# Minibinder mutations against a KANL3/Tex30 hydrolase-like protein

The target was a KANL3/Tex30 alpha/beta hydrolase-like domain-containing protein from Gammaproteobacteria.

Target sequence: MELIYNGPVDGPLFVFAHGAGAPASADFMETIAKGLALQGIRVARFNFPYMQQRVDNGTRRPPERAPKLIAQYQQLIASIDQPMVIGGKSMGGRMASLVASDPTTDELSVNSKIKGIACLGFPFHPANKPETLRTEHFPLIKQAVFIAQGERDKLGSKEDVASYGLPDNIEWLWLEDGDHDLKPRVKSGFTHQAHLQKTIISMAEFIKKALL

Starting binder sequence: MVTEEERKYLYNKFLEIFKDYGLPTDNVDYYVDQFLKVYPDEDPEDILDYAAEFFMDYSINPDIF

Modelled complex:
């Protein structure tokens, strides 16, 4: 897997995974990566193999199942000889959180390099199955966790998340009126740009703290 | 044959998703086939959940569809 870098070579490292339907080069990913870089973070973006096929050949495939994506992420982390924060947008953030809780990550001595997990728009449940929660692994994550979430995210709203029984090691940033991309409605008085900037600042602070 | 009714169901549901997200509808068959190829043993309702999440990214980035 090729890495796309932004930010200072010796900056704190964030390995940043894309969501299910958009590549590492998509506008959301690029905006966050360049913003973090301006805050002194070294950001490494990558495409999972299924997404790299689309970038290379135009082949439009859905993601592999979670065990394979987890293994691919573990392999990437194993190839990097320094401590890091891992995370991503939506699916990418979920895969990072599953990596941190997977016993194989400990067995490979990879988990000791992971100092924090940072997620943007965590997909707590499928769009049409709000009772099918994807939260069982959170208690197994020993690292600090940062989640930036839109208050109106259809995959886990602020109102609903309060009932999920999540552990205390999560640092929340709630984006007022934000959807799954942290984007507010026009009438809210907030802008997408301002929400993304707030996210970048808070996320950079989290990454720096986790890698001290 | 075994999947004819299920495939027709998925086609109609994918078409609904594409319309709801404002995506071009001329590729619905292609995506149904790709999802069935990757998820051959999943229930159709689970495939629809994966599809909804997958195509949500396209609705904010229609240029990459």
């Amino acid at each position: 897997m090729e890495l796309i870098y932004n930010g200072p070579v010796d900056g704190p490292l964030f390995v940043f995974a894309h969501g299910a339907g958009a590549p590492a080069s998509a506008d959301f990913m690029e905006t966050i990566a360049k913003g973090l870089a301006l805050q002194g973070i070294r950001v490494a973006r990558f495409n999972f193999p299924y997404m790299q096929q689309r970038v290379d050949n135009g082949t439009r495939r859905p993601p592999e199942r979670a065990p394979k994506l987890i293994a691919q992420y573990q392999q990437l982390i194993a190839s990097i000889d320094q401590p890091m924060v891992i995370g991503g947008k939506s699916m990418g953030g979920r895969m990072a959180s599953l990596v941190a809780s997977d016993p194989t990550t400990d067995e490979l001595s990879v988990n000791s390099k992971i100092k924090g997990i940072a997620c943007l728009g965590f997909p707590f449940h499928p769009a049409n199955k709000p009772e099918t929660l994807r939260t069982e692994h959170f208690p197994l994550i020993k690292q600090a966790v940062f989640i930036a979430q839109g208050e109106r995210d259809k995959l886990g709203s602020k109102e609903d998340v309060a009932s999920y029984g999540l552990p205390d090691n999560i640092e929340w940033l709630w984006l007022e009126d934000g959807d799954h991309d942290l984007k507010p409605r026009v009438k809210s008085g907030f802008t997408h740009q301002a929400h993304l900037q707030k996210t970048i600042i808070s996320m950079a602070e989290f990454i720096k703290k986790a890698l001290l | 044959m075994v999947t004819e009714e299920e495939r027709k169901y998925l086609y109609n549901k994918f078409l609904e998703i594409f319309k709801d997200y404002g995506l071009p509808t001329d590729n619905v068959d292609y995506y149904v086939d790709q999802f069935l190829k990757v998820y051959p043993d999943e229930d159709p309702e689970d495939i629809l959940d994966y599809a909804a999440e997958f195509f949500m990214d396209y609705s904010i980035n229609p240029d990459i569809f």

Binding was never measured, and all structures and outcomes described here were computed predictions.

Mutant 1. Predicted binding after Q34E improved over the starting design. Position 34, in the binder's second helix, only grazed target R60, R61 and P62 with either side chain, so the contacts did not explain the gain. A negative charge may simply have suited the nearby arginines. This mutant became the baseline, the design on which further mutations were made.

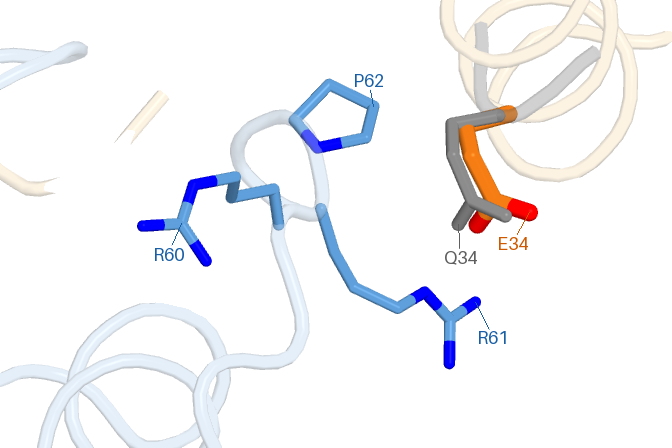
Q34E near target R60, R61 and P62, with the old side chain in gray, the new one in orange and target residues in blue. The close-ups each come from a single predicted structure, whose polar contacts are dashed; a bond that most other predictions lack is treated as absent in the text.

Mutant 2. The E42D/I60K mutant was predicted to bind far more strongly than the baseline. In a binder loop, D42 formed a salt bridge with target R65, which E42 had only brushed in the baseline. In the third helix, K60 turned the isoleucine's packing against target D181 into a salt bridge, and binder N61 settled against target A22. Better charge pairing probably helped, though neither mutation was tested alone. Both were carried forward.

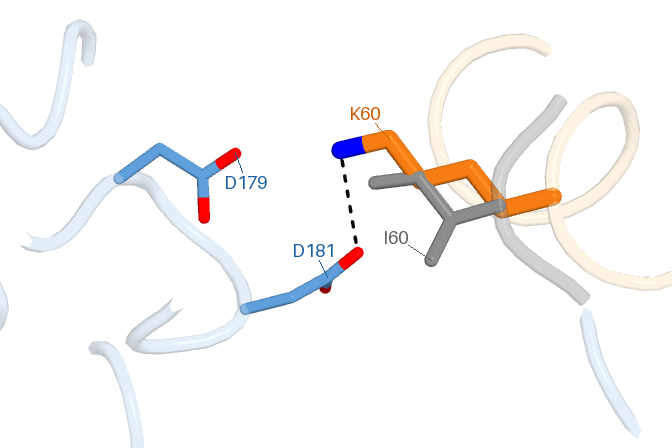
I60K with target D179 and D181.

Mutant 3. Modelled binding strength for Y39H was far lower than for the baseline. The binder's loop tyrosine had rested against target P62 and R65 and hydrogen-bonded to the P63 backbone. Histidine kept the hydrogen bond and the R65 contact but lost P62, and binder E53, F54 and Y58 each lost some packing. The larger ring may have helped seat the binder. The mutation was dropped.

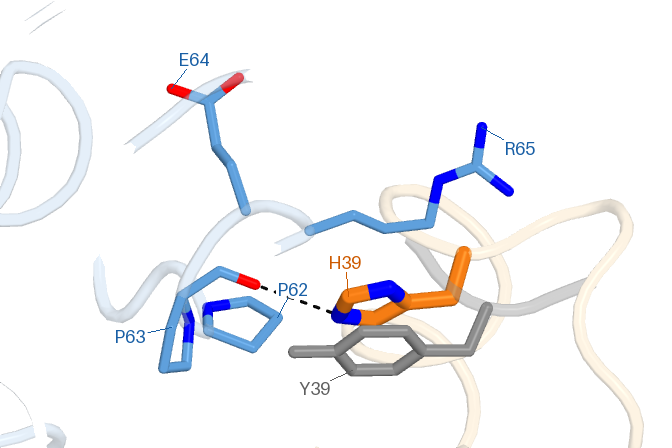
Y39H with target P62, P63, E64 and R65.

Mutant 4. The Y39Q/D63W mutant looked like a large step backward in the prediction. Binder Y39 had gripped target P62, P63 and R65, while binder D63, in the C-terminal loop, had no consistent partner. The mutant could not be placed reliably on the target, leaving its contacts unknown. Losing the tyrosine was a plausible cause, but the tryptophan could have contributed. Neither mutation was kept.

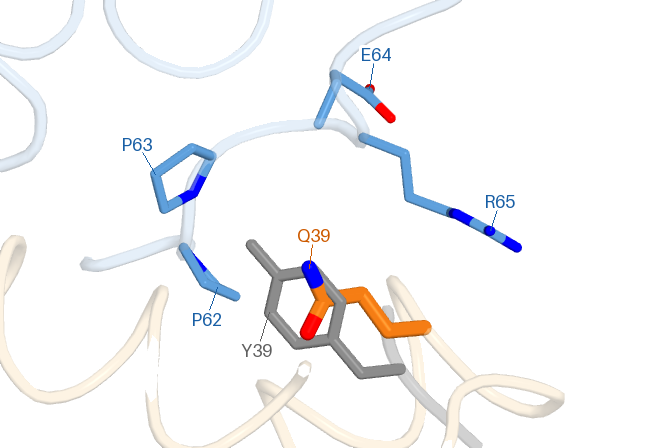
Y39Q with target P62, P63, E64 and R65.

Mutant 5. In silico, the affinity of Y30E was on par with the baseline. In the binder's second helix, a hydrogen bond to the backbone of target R60 gave way to a salt bridge with that residue. Binder E34 gained packing against R60, but binder Y58 lost its hold on R60 and binder F54 left target R61. Gains and losses may have cancelled, and the baseline stood.

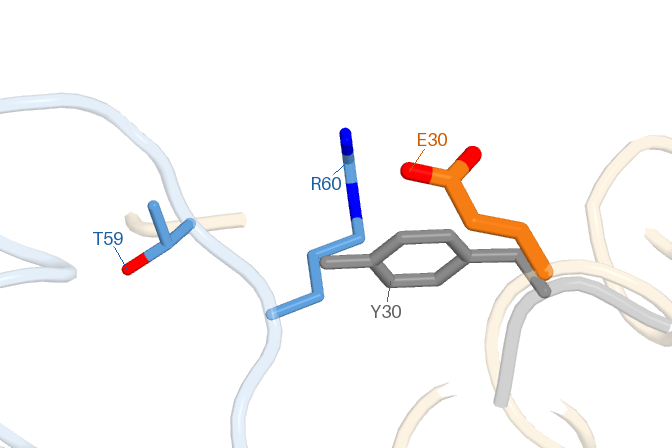
Y30E with target T59 and R60.

Mutant 6. Against the target, E53A was predicted to perform far worse than the baseline. From the binder's third helix, E53 had formed a salt bridge with target R134 and leaned on L155. Alanine did neither and only skimmed target A20, suggesting that the site needed the glutamate's charge and reach. A new salt bridge between binder D63 and target R60 did not compensate, and E53 stayed.

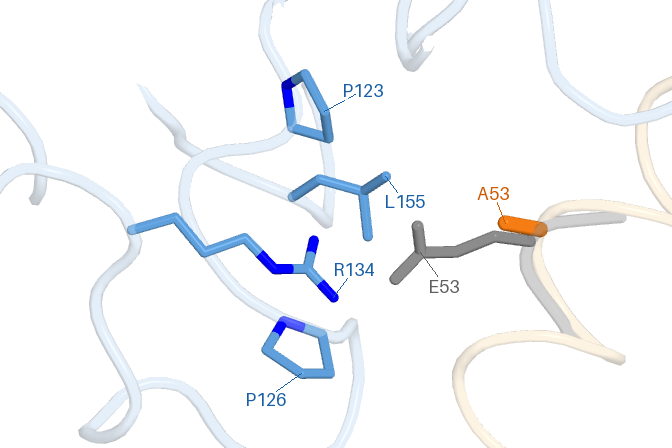
E53A with target P123, P126, R134 and L155.

Mutant 7. Computed binding after Y39I/D49N/F65L was sharply reduced. In the baseline, binder Y39 had held the target loop around P62, third-helix D49 had met target P126 and formed a salt bridge with K129, and the binder's terminal F65 had lain against target R54. No dependable complex emerged, and the loss could not be assigned to any one mutation. The set was discarded.

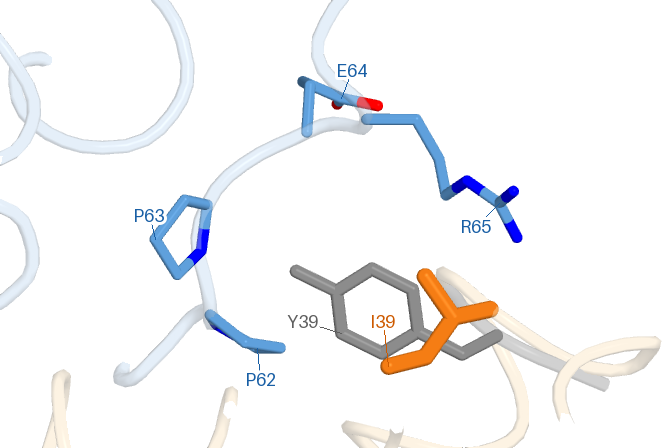
Y39I with target P62, P63, E64 and R65.

Mutant 8. The E45N mutant was expected to bind about as strongly as the baseline. Glutamate and asparagine alike made only glancing contact with target K129 from the binder's third helix. The charge here seemed dispensable, perhaps because binder D46 and D49 already paired with that lysine. The baseline was unchanged.

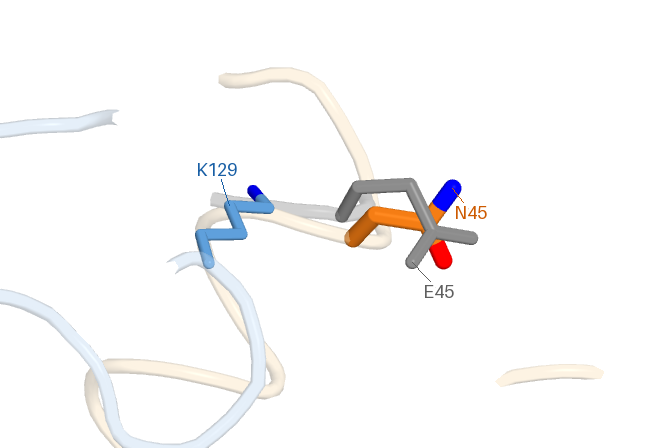
E45N with target K129.

Mutant 9. Predicted binding strength for N27E/F35L/D57S was far below the baseline. The binder's loop residue N27 had made no stable contact, and its second-helix F35 had sat against target P62. Binder D57, in the third helix, had hydrogen-bonded to the backbone of target A20 and G21 and formed a salt bridge with K89. A short, neutral serine was unlikely to reproduce that network, but the mutant's placement was uncertain and the mutations were not separated. None was kept.

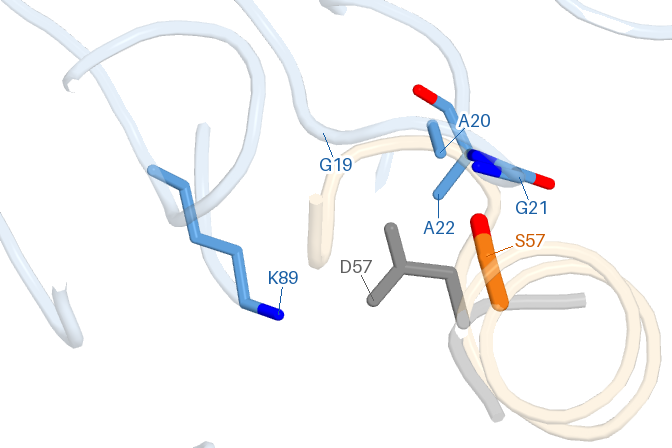
D57S with target G19, A20, G21, A22 and K89, with the mutant laid onto the earlier design's pose.

Mutant 10. The Y30E/A52E/F65L mutant looked like an improvement in the prediction. Binder E30 exchanged its backbone hydrogen bond for packing and a salt bridge with target R60. In the third helix, E52 just reached target A127, where alanine had no steady partner, while L65 gave up target R54 and grazed G58 and T59. Binder I64 picked up R54, and the shifts at binder E34, F54 and Y58 seen in mutant 5 recurred. Since Y30E alone had been neutral, the gain presumably required one or both of its companions, though their faint contacts did not show why. This became the baseline.

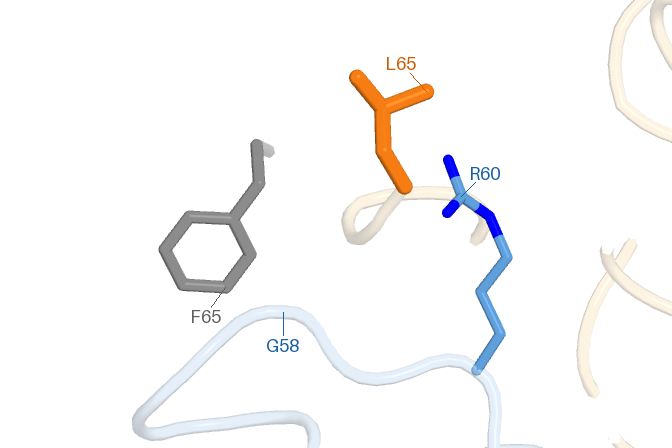
F65L with target G58 and R60, with the old binder laid onto the new pose.

Mutant 11. In silico, the affinity of V38E was level with the baseline. Like valine, glutamate at this second-helix position lay against target P62. It added a salt bridge with target R61, but binder E34 lost its own, and the new acid sat against the like-charged target E64. The exchange apparently brought no net benefit, and V38 stayed.

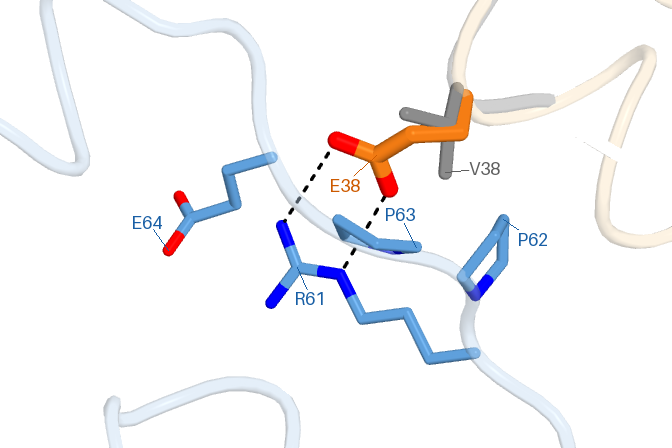
V38E with target R61, P62, P63 and E64.

Mutant 12. Against the target, E30K/E34Q/D49N performed far worse than the baseline in the prediction. The mutations removed salt bridges to target R60, R61 and K129, respectively. Binder K30 found no lasting partner, Q34 only brushed target R60 and P62, and N49 kept target P126 while hydrogen-bonding to N128. New hydrogen bonds from binder Y21, Y31 and Y58 came with lost packing at Y58 and I64. Removing negative charge opposite basic loops was the likely problem, and the set was dropped.

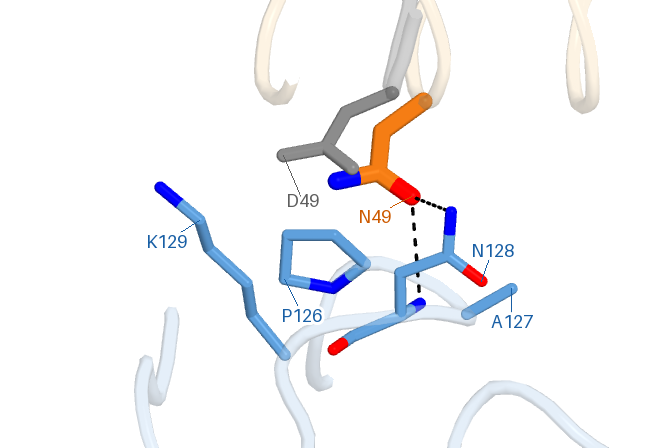
D49N with target P126, A127, N128 and K129.

Mutant 13. Modelled binding after F54Q was greatly reduced. The phenylalanine, in the binder's third helix, had nestled among target A20, G21, P62 and P63, whereas glutamine reached only P62. Binder E34 also lost its salt bridge with target R61, and binder I64 left target R54. A flexible polar side chain was probably a poor fit for this largely nonpolar patch. F54 was retained.

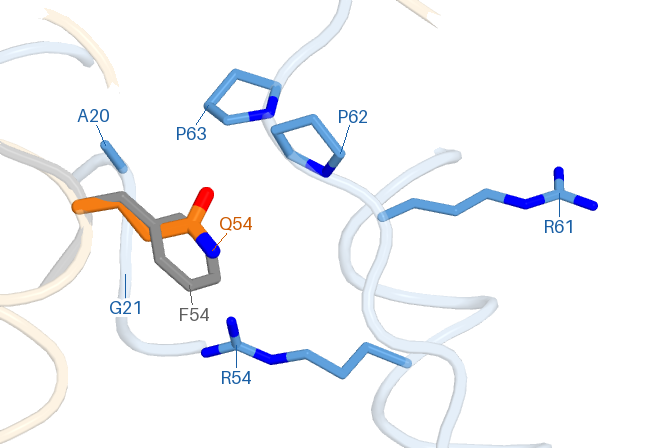
F54Q with target A20, G21, R54, R61, P62 and P63.

Mutant 14. The Y39H/E45D/D49N mutant was predicted to bind far less strongly than the baseline. Binder H39 lost the tyrosine's hold and merely skirted target P63 and R65. Binder D45 remained at the fringe of target K129, while N49 kept target P126 but lost the K129 salt bridge. Y39H alone had been very costly earlier, so any added penalty from the other mutations was unclear. The baseline stood.

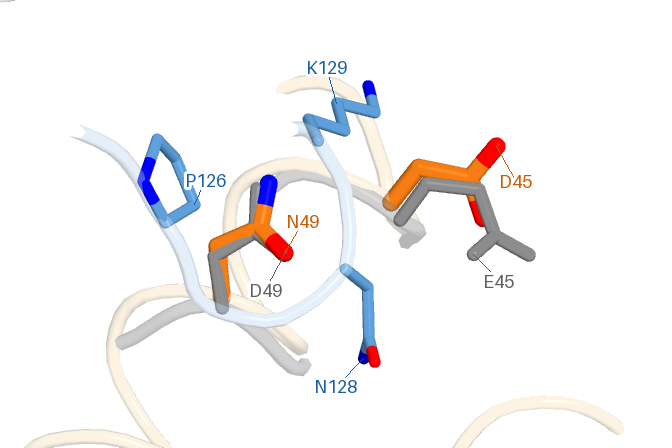
D49N and E45D with target P126, N128 and K129.

Mutant 15. Computed binding strength for E34Q/D57Y/L65I was far lower than for the baseline. Binder E34 had engaged target R60 and R61, D57 had fitted against target G19, A20, G21 and K89, and L65 had been peripheral. The mutant's position on the target could not be resolved. A bulky, uncharged tyrosine may not have suited the aspartate's niche, though E34Q also reversed an earlier gain. None was adopted.

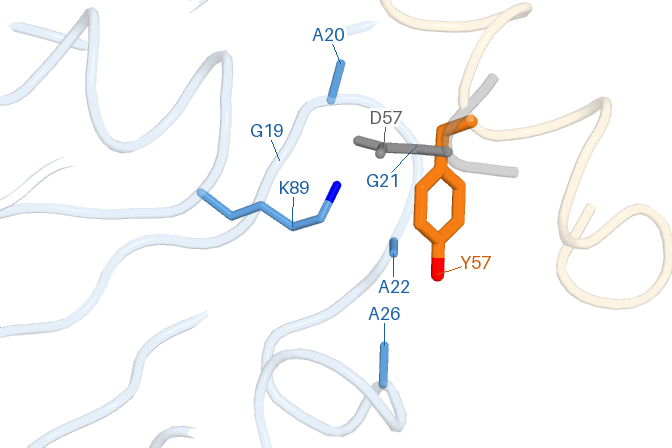
D57Y with target G19, A20, G21, A22, A26 and K89.

The best design overall was mutant 10, which carried Y30E/Q34E/E42D/A52E/I60K/F65L. It was predicted to bind far better than the starting design, with a confidently modelled interface.

Final binder sequence: MVTEEERKYLYNKFLEIFKDYGLPTDNVDEYVDEFLKVYPDDDPEDILDYAEEFFMDYSKNPDIL

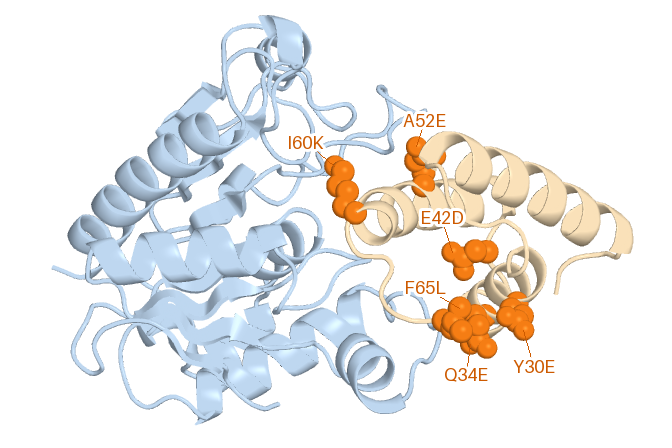
The whole final complex, with the target in pale blue, the binder in pale orange and side chains that differ from the start as orange spheres.

The predictions favored a binder with aromatic anchors surrounded by matched charges. Single mutations made the clearest case for three binder residues: phenylalanine at 54 between target A20/G21 and P62/P63, tyrosine at 39 along target P62 to R65, and glutamate at 53 opposite target R134. Glutamate at 34, near target R60 and R61, also helped on its own. Evidence from combined mutations was less direct, but supported aspartates at binder positions 42, 49 and 57, facing target R65, K129 and K89, and lysine at 60, facing target D181.

The predictions disfavored shrinking the aromatic anchors or removing acids paired with the target's basic loops. Extra negative charge was not enough in itself: adding an acid at binder position 30 or 38 alone, where it came at the cost of other contacts, changed little, as did removing the peripheral one at 45.